# Mutating a nanobody against an Asp23/Gls24 family protein

The target was an Asp23/Gls24 family envelope stress response protein from Mollicutes.

Target sequence, possibly a single domain: MFFVSTIDEFVVQTIREAVITVPGVVGLANFSANNKKDLSTNDIHKAIEFVIDKNIQHFKIHVILLYGVNILDILKEIQIRIKYELEKNFKNNIEHKVDVIVEDLI

Starting nanobody, numbered sequentially along the chain: QVQLQESGGGLVQAGGSLRLSCAASGSTSDFRFMGWYRQAPGKEREFVATITRVGSTFYADSVKGRFTISRDNAKNTVYLQMNSLKPEDTAVYYCAVLPLSITSSGGLFAYWGQGTQVTVSS

Structure prediction before any mutation:
């Protein structure tokens, strides 16, 4: 996992709670895992990638969703919640880019 | 940037079997979801099966118990074993790679192969 260490741990845990409470989210995914046994994680640091490059802050989160739900709506809701928390905690003209990646369905 | 090459289609009698293959190549993407869709003449493209990076599988009701999807992650190749084929399975079968992700600027998208014809005679 590579990221800049400027993001407050409290902010990271607030983001975790905001994501795992979205209806249809089963949990967070360890993006480095190669099998189903190791995929689910309670450690958000295994599920996120956060990089600051000049004026762009790029946040990626990896999730596991329920099968048969409206995936696009869920991904957009996750994206909205994360962007809100990042913008609240970085009050300048930095652009925030948030990607949400599904690793598995259950 | 993602290239998909299907193979294994052809003509088969009802009750027969075929195995489709699709090799994916490209410089940039993690192939998290791979799958098969099909389109019969004059009909909309329909979902057949998908398999995730970690091996979870999902099928359309019309093919459950007859078709089996599998993948070889080392070869970035997805397979569709089609058994007990029926004339209504006749279609062009398309391989798909689905990142199943959104970026700050985009929605969901898929990469599609050129398709391979499957014809099941009665």
């Amino acid at each position: 996992m590579f990221f800049v260490s400027t993001i407050d741990e409290f902010v990271v845990q607030t983001i975790r709670e905001a994501v795992i409470t979205v209806p249809g989210v089963v949990g967070l995914a360890n993006f480095s895992a190669n099998n189903k046994k190791d995929l689910s994680t309670n450690d958000i640091h295994k599920a996120i990638e956060f990089v600051i490059d000049k004026n762009i802050q790029h946040f990626k989160i990896h999730v596991i969703l329920l099968y048969g739900v409206n995936i696009l709506d869920i991904l957009k809701e996750i994206q909205i919640r994360i962007k809100y928390e990042l913008e609240k905690n970085f009050k300048n003209n930095i652009e925030h880019k948030v990607d949400v990646i599904v690793e598995d369905l259950i | 940037q993602v290239q998909l090459q299907e193979s294994g289609g052809g003509l088969v009698q009802a009750g027969g079997s075929l195995r489709l293959s699709c090799a994916a190549s490209g410089s940039t993407s993690d192939f998290r979801f791979m799958g098969w869709y099909r389109q019969a003449p004059g009909k909309e493209r329909e979902f057949v099966a998908t398999i995730t990076r970690v091996g979870s599988t999902f099928y359309a009701d019309s093919v459950k118990g007859r078709f089996t999807i599998s993948r070889d992650n080392a070869k970035n190749t997805v397979y569709l074993q089609m058994n007990s084929l029926k004339p209504e399975d006749t279609a062009v079968y398309y391989c798909a790679v689905l990142p199943l992700s959104i970026t700050s600027s985009g929605g969901l998208f898929a990469y599609w192969g050129q398709g391979t014809q499957v014809t099941v005679s009665s």

All structures and binding effects here were computed, not measured.

## F33V/S101N

In the starting nanobody, the first reference, F33 in CDR1 lay against target residues V102 through L105, and S101 in CDR3 touched target I101. The variant was predicted to bind worse. N101 kept its contact but V33 had no stable partner, suggesting that valine was too small to replace the ring.

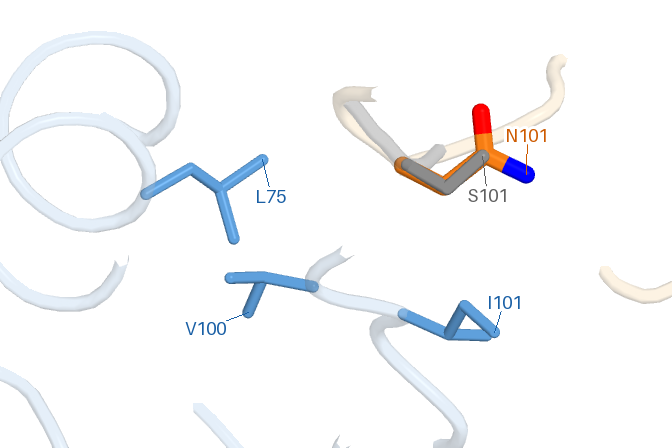
S101N is shown near target L75, V100 and I101, with the old side chain gray, the new one orange and target residues blue. These views use one predicted model apiece and draw its polar contacts as dashes; the text follows the consensus of the predictions, so the two can differ.

## S104T/L108P

In CDR3, S104 touched target K97 and hydrogen-bonded through its backbone to target D99, while L108 met target L72. Predicted binding was essentially unchanged. T104 bonded to the backbone of target V98 instead, P108 only grazed L72, and binder L100 reached target L105, so gains may have offset losses.

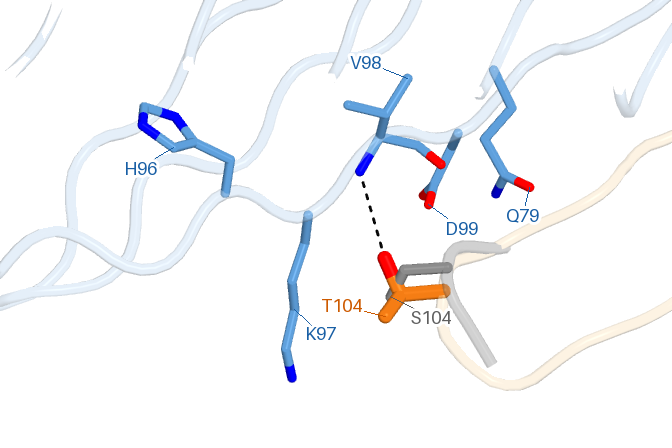
S104T is shown beside target K97, V98 and D99.

## R53I/S56Y

In CDR2, R53 formed a salt bridge with target E103 and a hydrogen bond to the backbone of target A33. S56 hydrogen-bonded to target K36 and D104. The mutations were predicted to impair binding severely. No reliable pose emerged, though removing these polar partners from an acidic patch was a plausible cause.

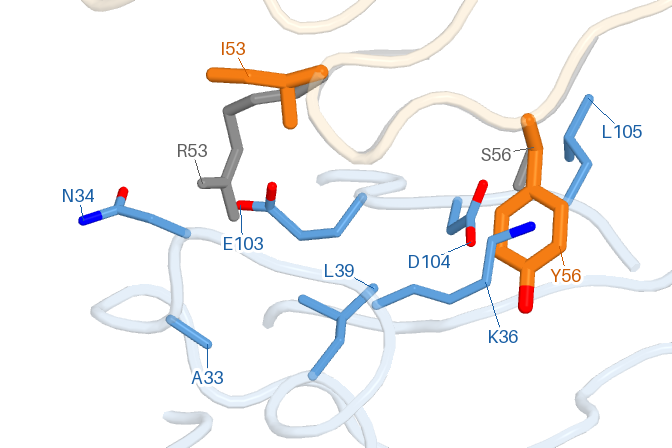
R53I/S56Y is overlaid on the reference pose near target A33, K36, E103 and D104.

## T52D/S56F

Both CDR2 residues, T52 and S56, hydrogen-bonded to target D104. By the model, this variant was far less likely to bind, and its placement was uncertain. Aspartate may have repelled D104, while phenylalanine had no hydroxyl to offer it.

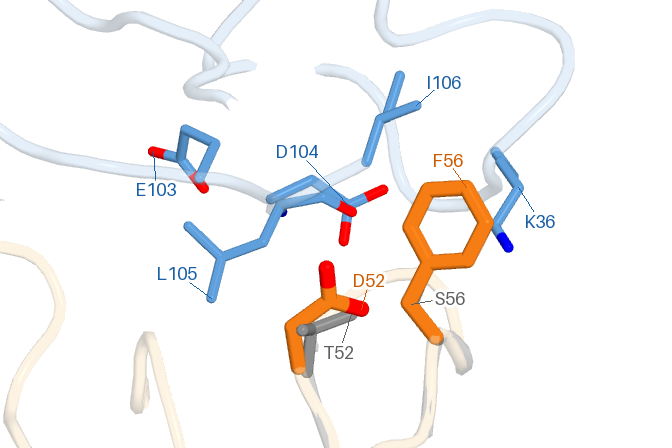
T52D/S56F is overlaid on the reference pose near target K36 and D104.

## I102M

I102 in CDR3 rested against target helix residues L75, K76 and Q79, and its backbone paired with that of target V100. Methionine made little difference to predicted binding. It touched target L72 and L75 and kept the backbone bond, suggesting that this site accepts several hydrophobic shapes.

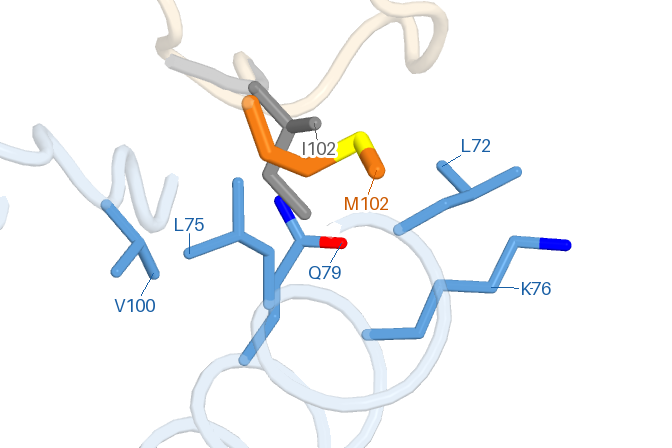
I102M is shown with target L72, L75, K76, Q79 and V100.

## V54S/S104Y

V54 in CDR2 sat among target N35, K36, L39 and D104, while S104 in CDR3 met target K97 and D99. The variant was predicted to bind far worse. Without a trustworthy pose, lost valine packing and crowding by tyrosine both remained possible explanations.

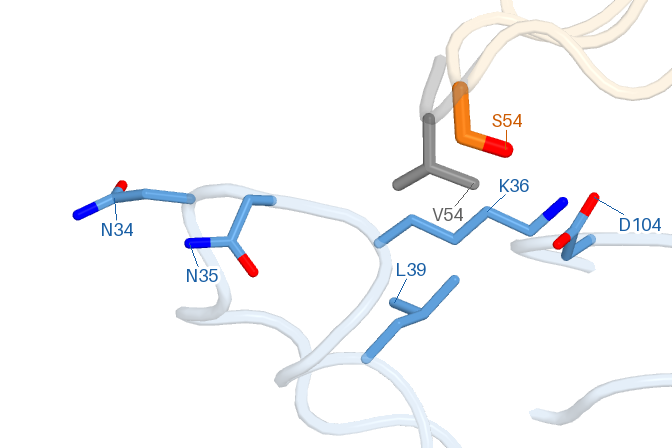
V54S is shown among target N35, K36, L39 and D104.

## S101R/L108F

The CDR3 residues S101 and L108 touched target I101 and L72, respectively. Predicted binding stayed about level. F108 spread across target I71, L72 and L75, and R101 gained a salt bridge with target D99. However, the arginine also approached the positively charged target K60, which may have cancelled the gains.

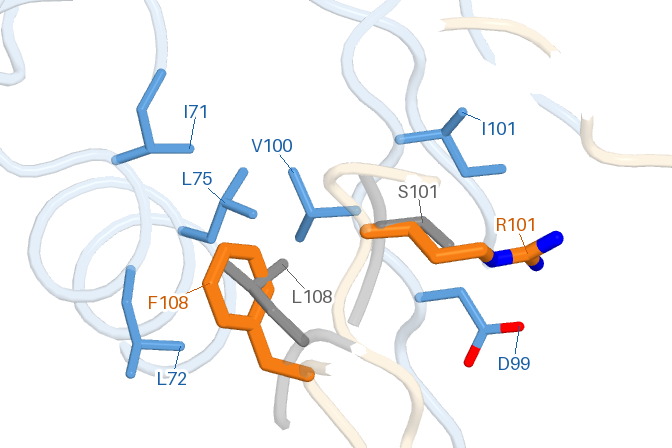
S101R/L108F is shown with target I71, L72, L75, D99 and I101.

## I102V

This mutation shortened binder I102, which leaned on target L75, K76 and Q79. The variant was predicted to bind about as well as the reference. Valine touched target L75 and V100 and kept the backbone bond, which apparently sufficed.

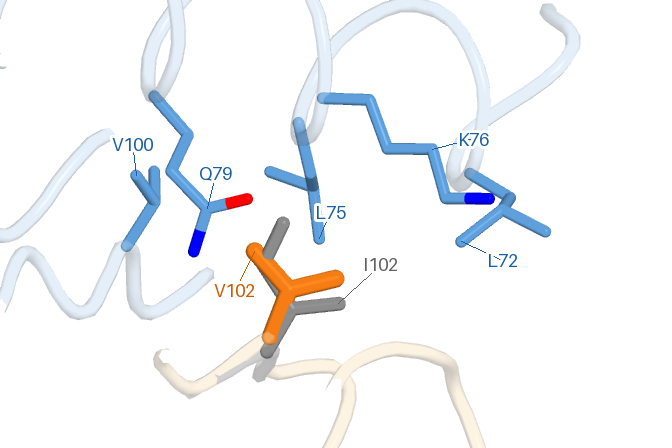
I102V is shown near target L75, K76, Q79 and V100.

## R32S/L108R

R32 in CDR1 lay against target I101 and E103, and L108 in CDR3 against target L72. The pair was predicted to diminish binding. Both new residues only brushed the target, although binder L100 gained target L105. Serine was probably too short, and arginine may have suited the hydrophobic L72 poorly.

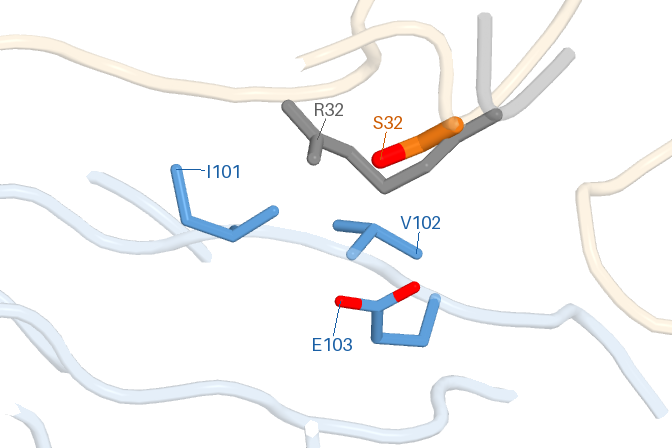
R32S is shown beside target I101, V102 and E103.

## P99N

P99 in CDR3 had no lasting contact with the target. Asparagine was predicted to improve binding, and this variant replaced the starting design as the reference. N99 made no lasting contact either, and binder L100 lost its backbone bond to target V102, so the contacts did not explain the gain. Removing proline's constraint may have let the loop settle differently.

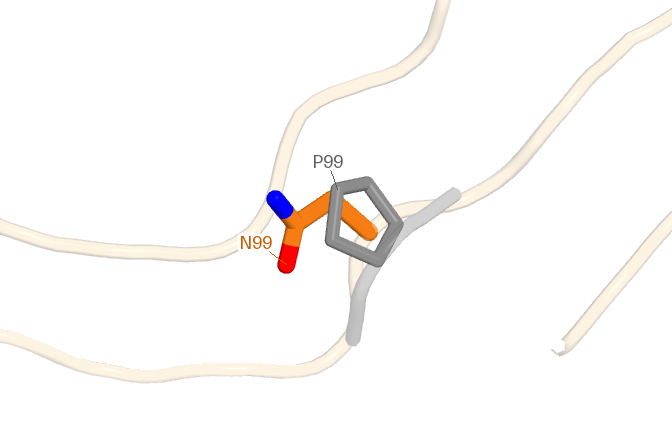
P99N is shown with no target residue close enough to draw.

## R53Y/S56A

In CDR2, R53 bonded to target A33 and E103, and S56 to target K36 and D104. The variant was predicted to bind much worse than the new reference. Y53 merely skimmed target N34, A56 hardly reached its former partners, and binder R32 and V54 lost some packing. Losing the salt bridge and hydrogen bonds probably loosened this region.

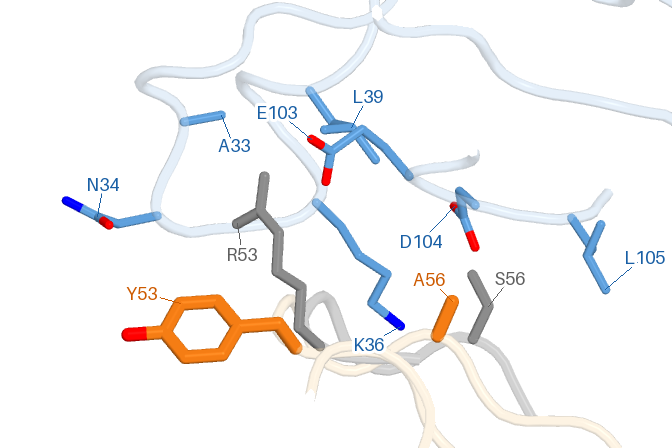
R53Y/S56A is shown near target A33, N34, K36, E103 and D104.

## T52Y/R53S

Binder T52 hydrogen-bonded to target D104, while its neighbor R53 held target A33 and E103. These mutations were predicted to diminish binding sharply. Y52 rested on target D104 and L105 without the hydrogen bond, S53 had no stable contact, and binder R32, F33 and V54 lost packing. Aromatic bulk seemed a poor substitute for polar bonds.

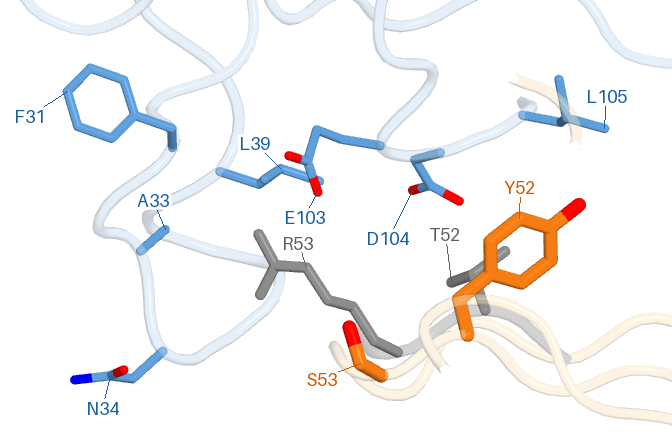
T52Y/R53S is shown with target A33, E103, D104 and L105.

## S56Y/I102V

Binder S56 bonded to target K36 and D104, while binder I102 touched target L75, K76, Q79 and V100. By the model, the variant was much less likely to bind. V102 kept most of its contacts, whereas Y56 traded hydrogen bonds for packing against target D104 and I106. Since I102V alone had been neutral in the starting design, S56Y was the likelier cause.

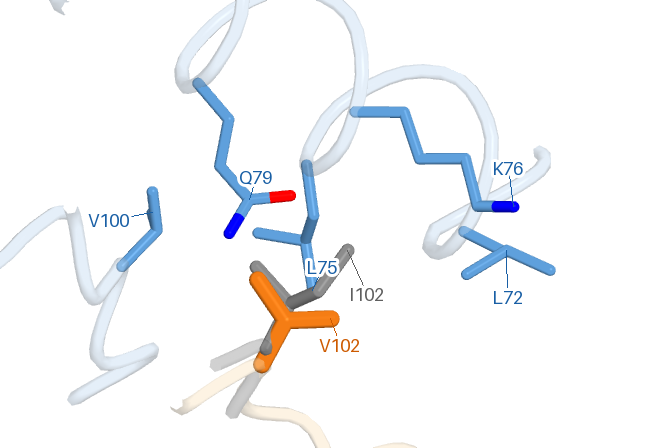
I102V is shown beside target L75, Q79 and V100.

## F58K/S101T

F58 in CDR2 lay on target Y67 and L105, and S101 in CDR3 on target I101. The pair was predicted to boost binding and joined P99N in the reference. K58 kept the packing and added a hydrogen bond to the L105 backbone, while T101 stayed on I101.

Binder V54 and L100 gained backbone bonds to target K36 and V102, although some contacts with target E103 and D104 disappeared. Lysine can both pack and donate hydrogen bonds, and threonine favors an extended backbone, so either mutation could have helped.

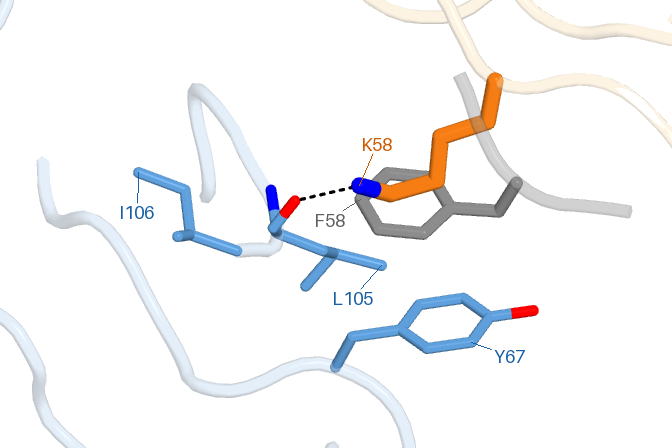
F58K is shown with target Y67, L105 and I106.

## T101Y

The newly adopted T101 in CDR3 touched target I101. Tyrosine was predicted to impair binding. It still met I101, but binder L108 lost contact with target I71. Because the long, flexible arginine had been tolerated here alongside L108F, the rigid ring may have mattered more than size.

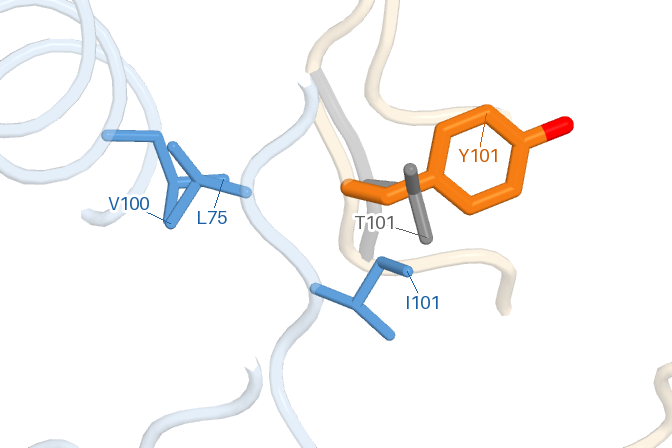
T101Y is shown near target L75, V100 and I101.

## T52S/I102L

In the reference, binder T52 touched target D104 without a hydrogen bond, and binder I102 met target L75, K76, Q79 and V100. The variant was predicted to bind better and became the reference. S52 restored the bond to D104, and L102 kept the helix contacts and backbone pairing, though binder V54 and K58 lost their recently gained hydrogen bonds. A better-placed hydroxyl or a better-fitting leucine could explain the gain, but neither was tested alone.

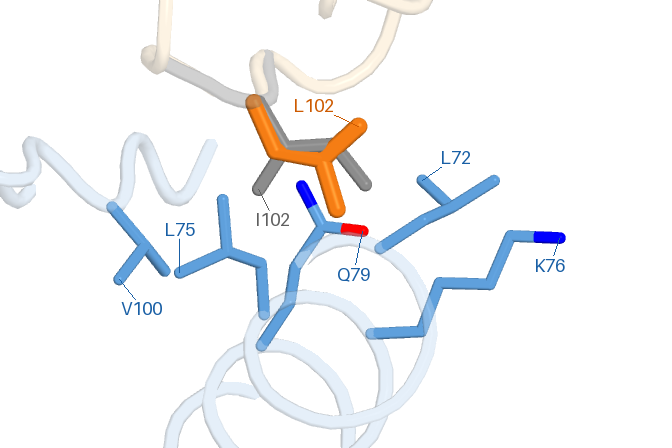
I102L is shown against target L75, K76, Q79 and V100.

## L100M/L102I

In CDR3, L100 touched target V102 and paired with its backbone, while L102 rested on target L75, K76 and Q79. The variant was predicted to bind worse and was not kept. Both backbone pairings survived, M100 added target I71, and I102 added packing against target V100, so the contacts did not account for the decline.

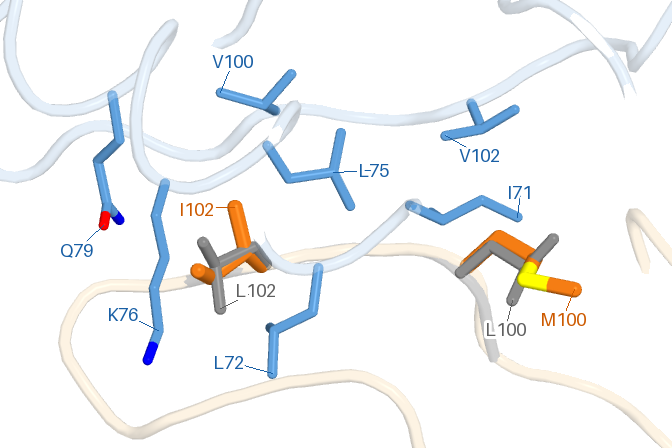
L100M/L102I is shown with target I71, L75, V100 and V102.

## The final design: T52S/F58K/P99N/S101T/I102L

The best design was predicted to bind far better than the starting nanobody, and its interface was modelled with confidence.

Final sequence: QVQLQESGGGLVQAGGSLRLSCAASGSTSDFRFMGWYRQAPGKEREFVATISRVGSTKYADSVKGRFTISRDNAKNTVYLQMNSLKPEDTAVYYCAVLNLTLTSSGGLFAYWGQGTQVTVSS

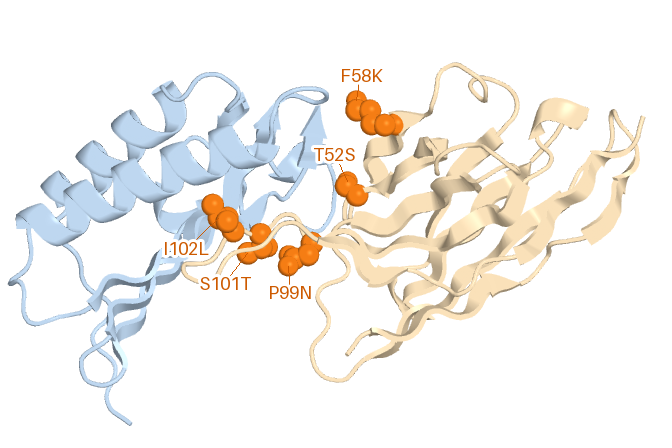
The final complex is shown with the target pale blue, the binder pale orange and the mutated side chains as orange spheres.

## What this target wants from a binder

The predictions favored polar partners for the target's acidic E103 and D104. Binder R32 and R53 formed salt bridges with E103, while the small hydroxyl side chains of binder S52 and S56 bonded to D104. Around them, the binder's aromatic F33 covered target V102 through L105, its V54 packed near target L39, and its long K58 lay against target Y67 and I106.

In CDR3, the predictions favored backbone pairing with the target strand at V100 and V102, supported by hydrophobic side chains at binder positions 100, 102 and 108. Position 102 tolerated several such residues, with leucine in the best design. That design also had a compact threonine at 101, and asparagine was preferred to proline at 99 despite making no stable contact.

The clearest things to avoid were replacing binder R53 or removing the small hydroxyl residues at 52 and 56. Every variant that did so was predicted to bind far worse, as was V54S/S104Y, although all were double mutants. The predictions also disfavored tyrosine at binder position 101 and the pairs that shrank R32 or F33.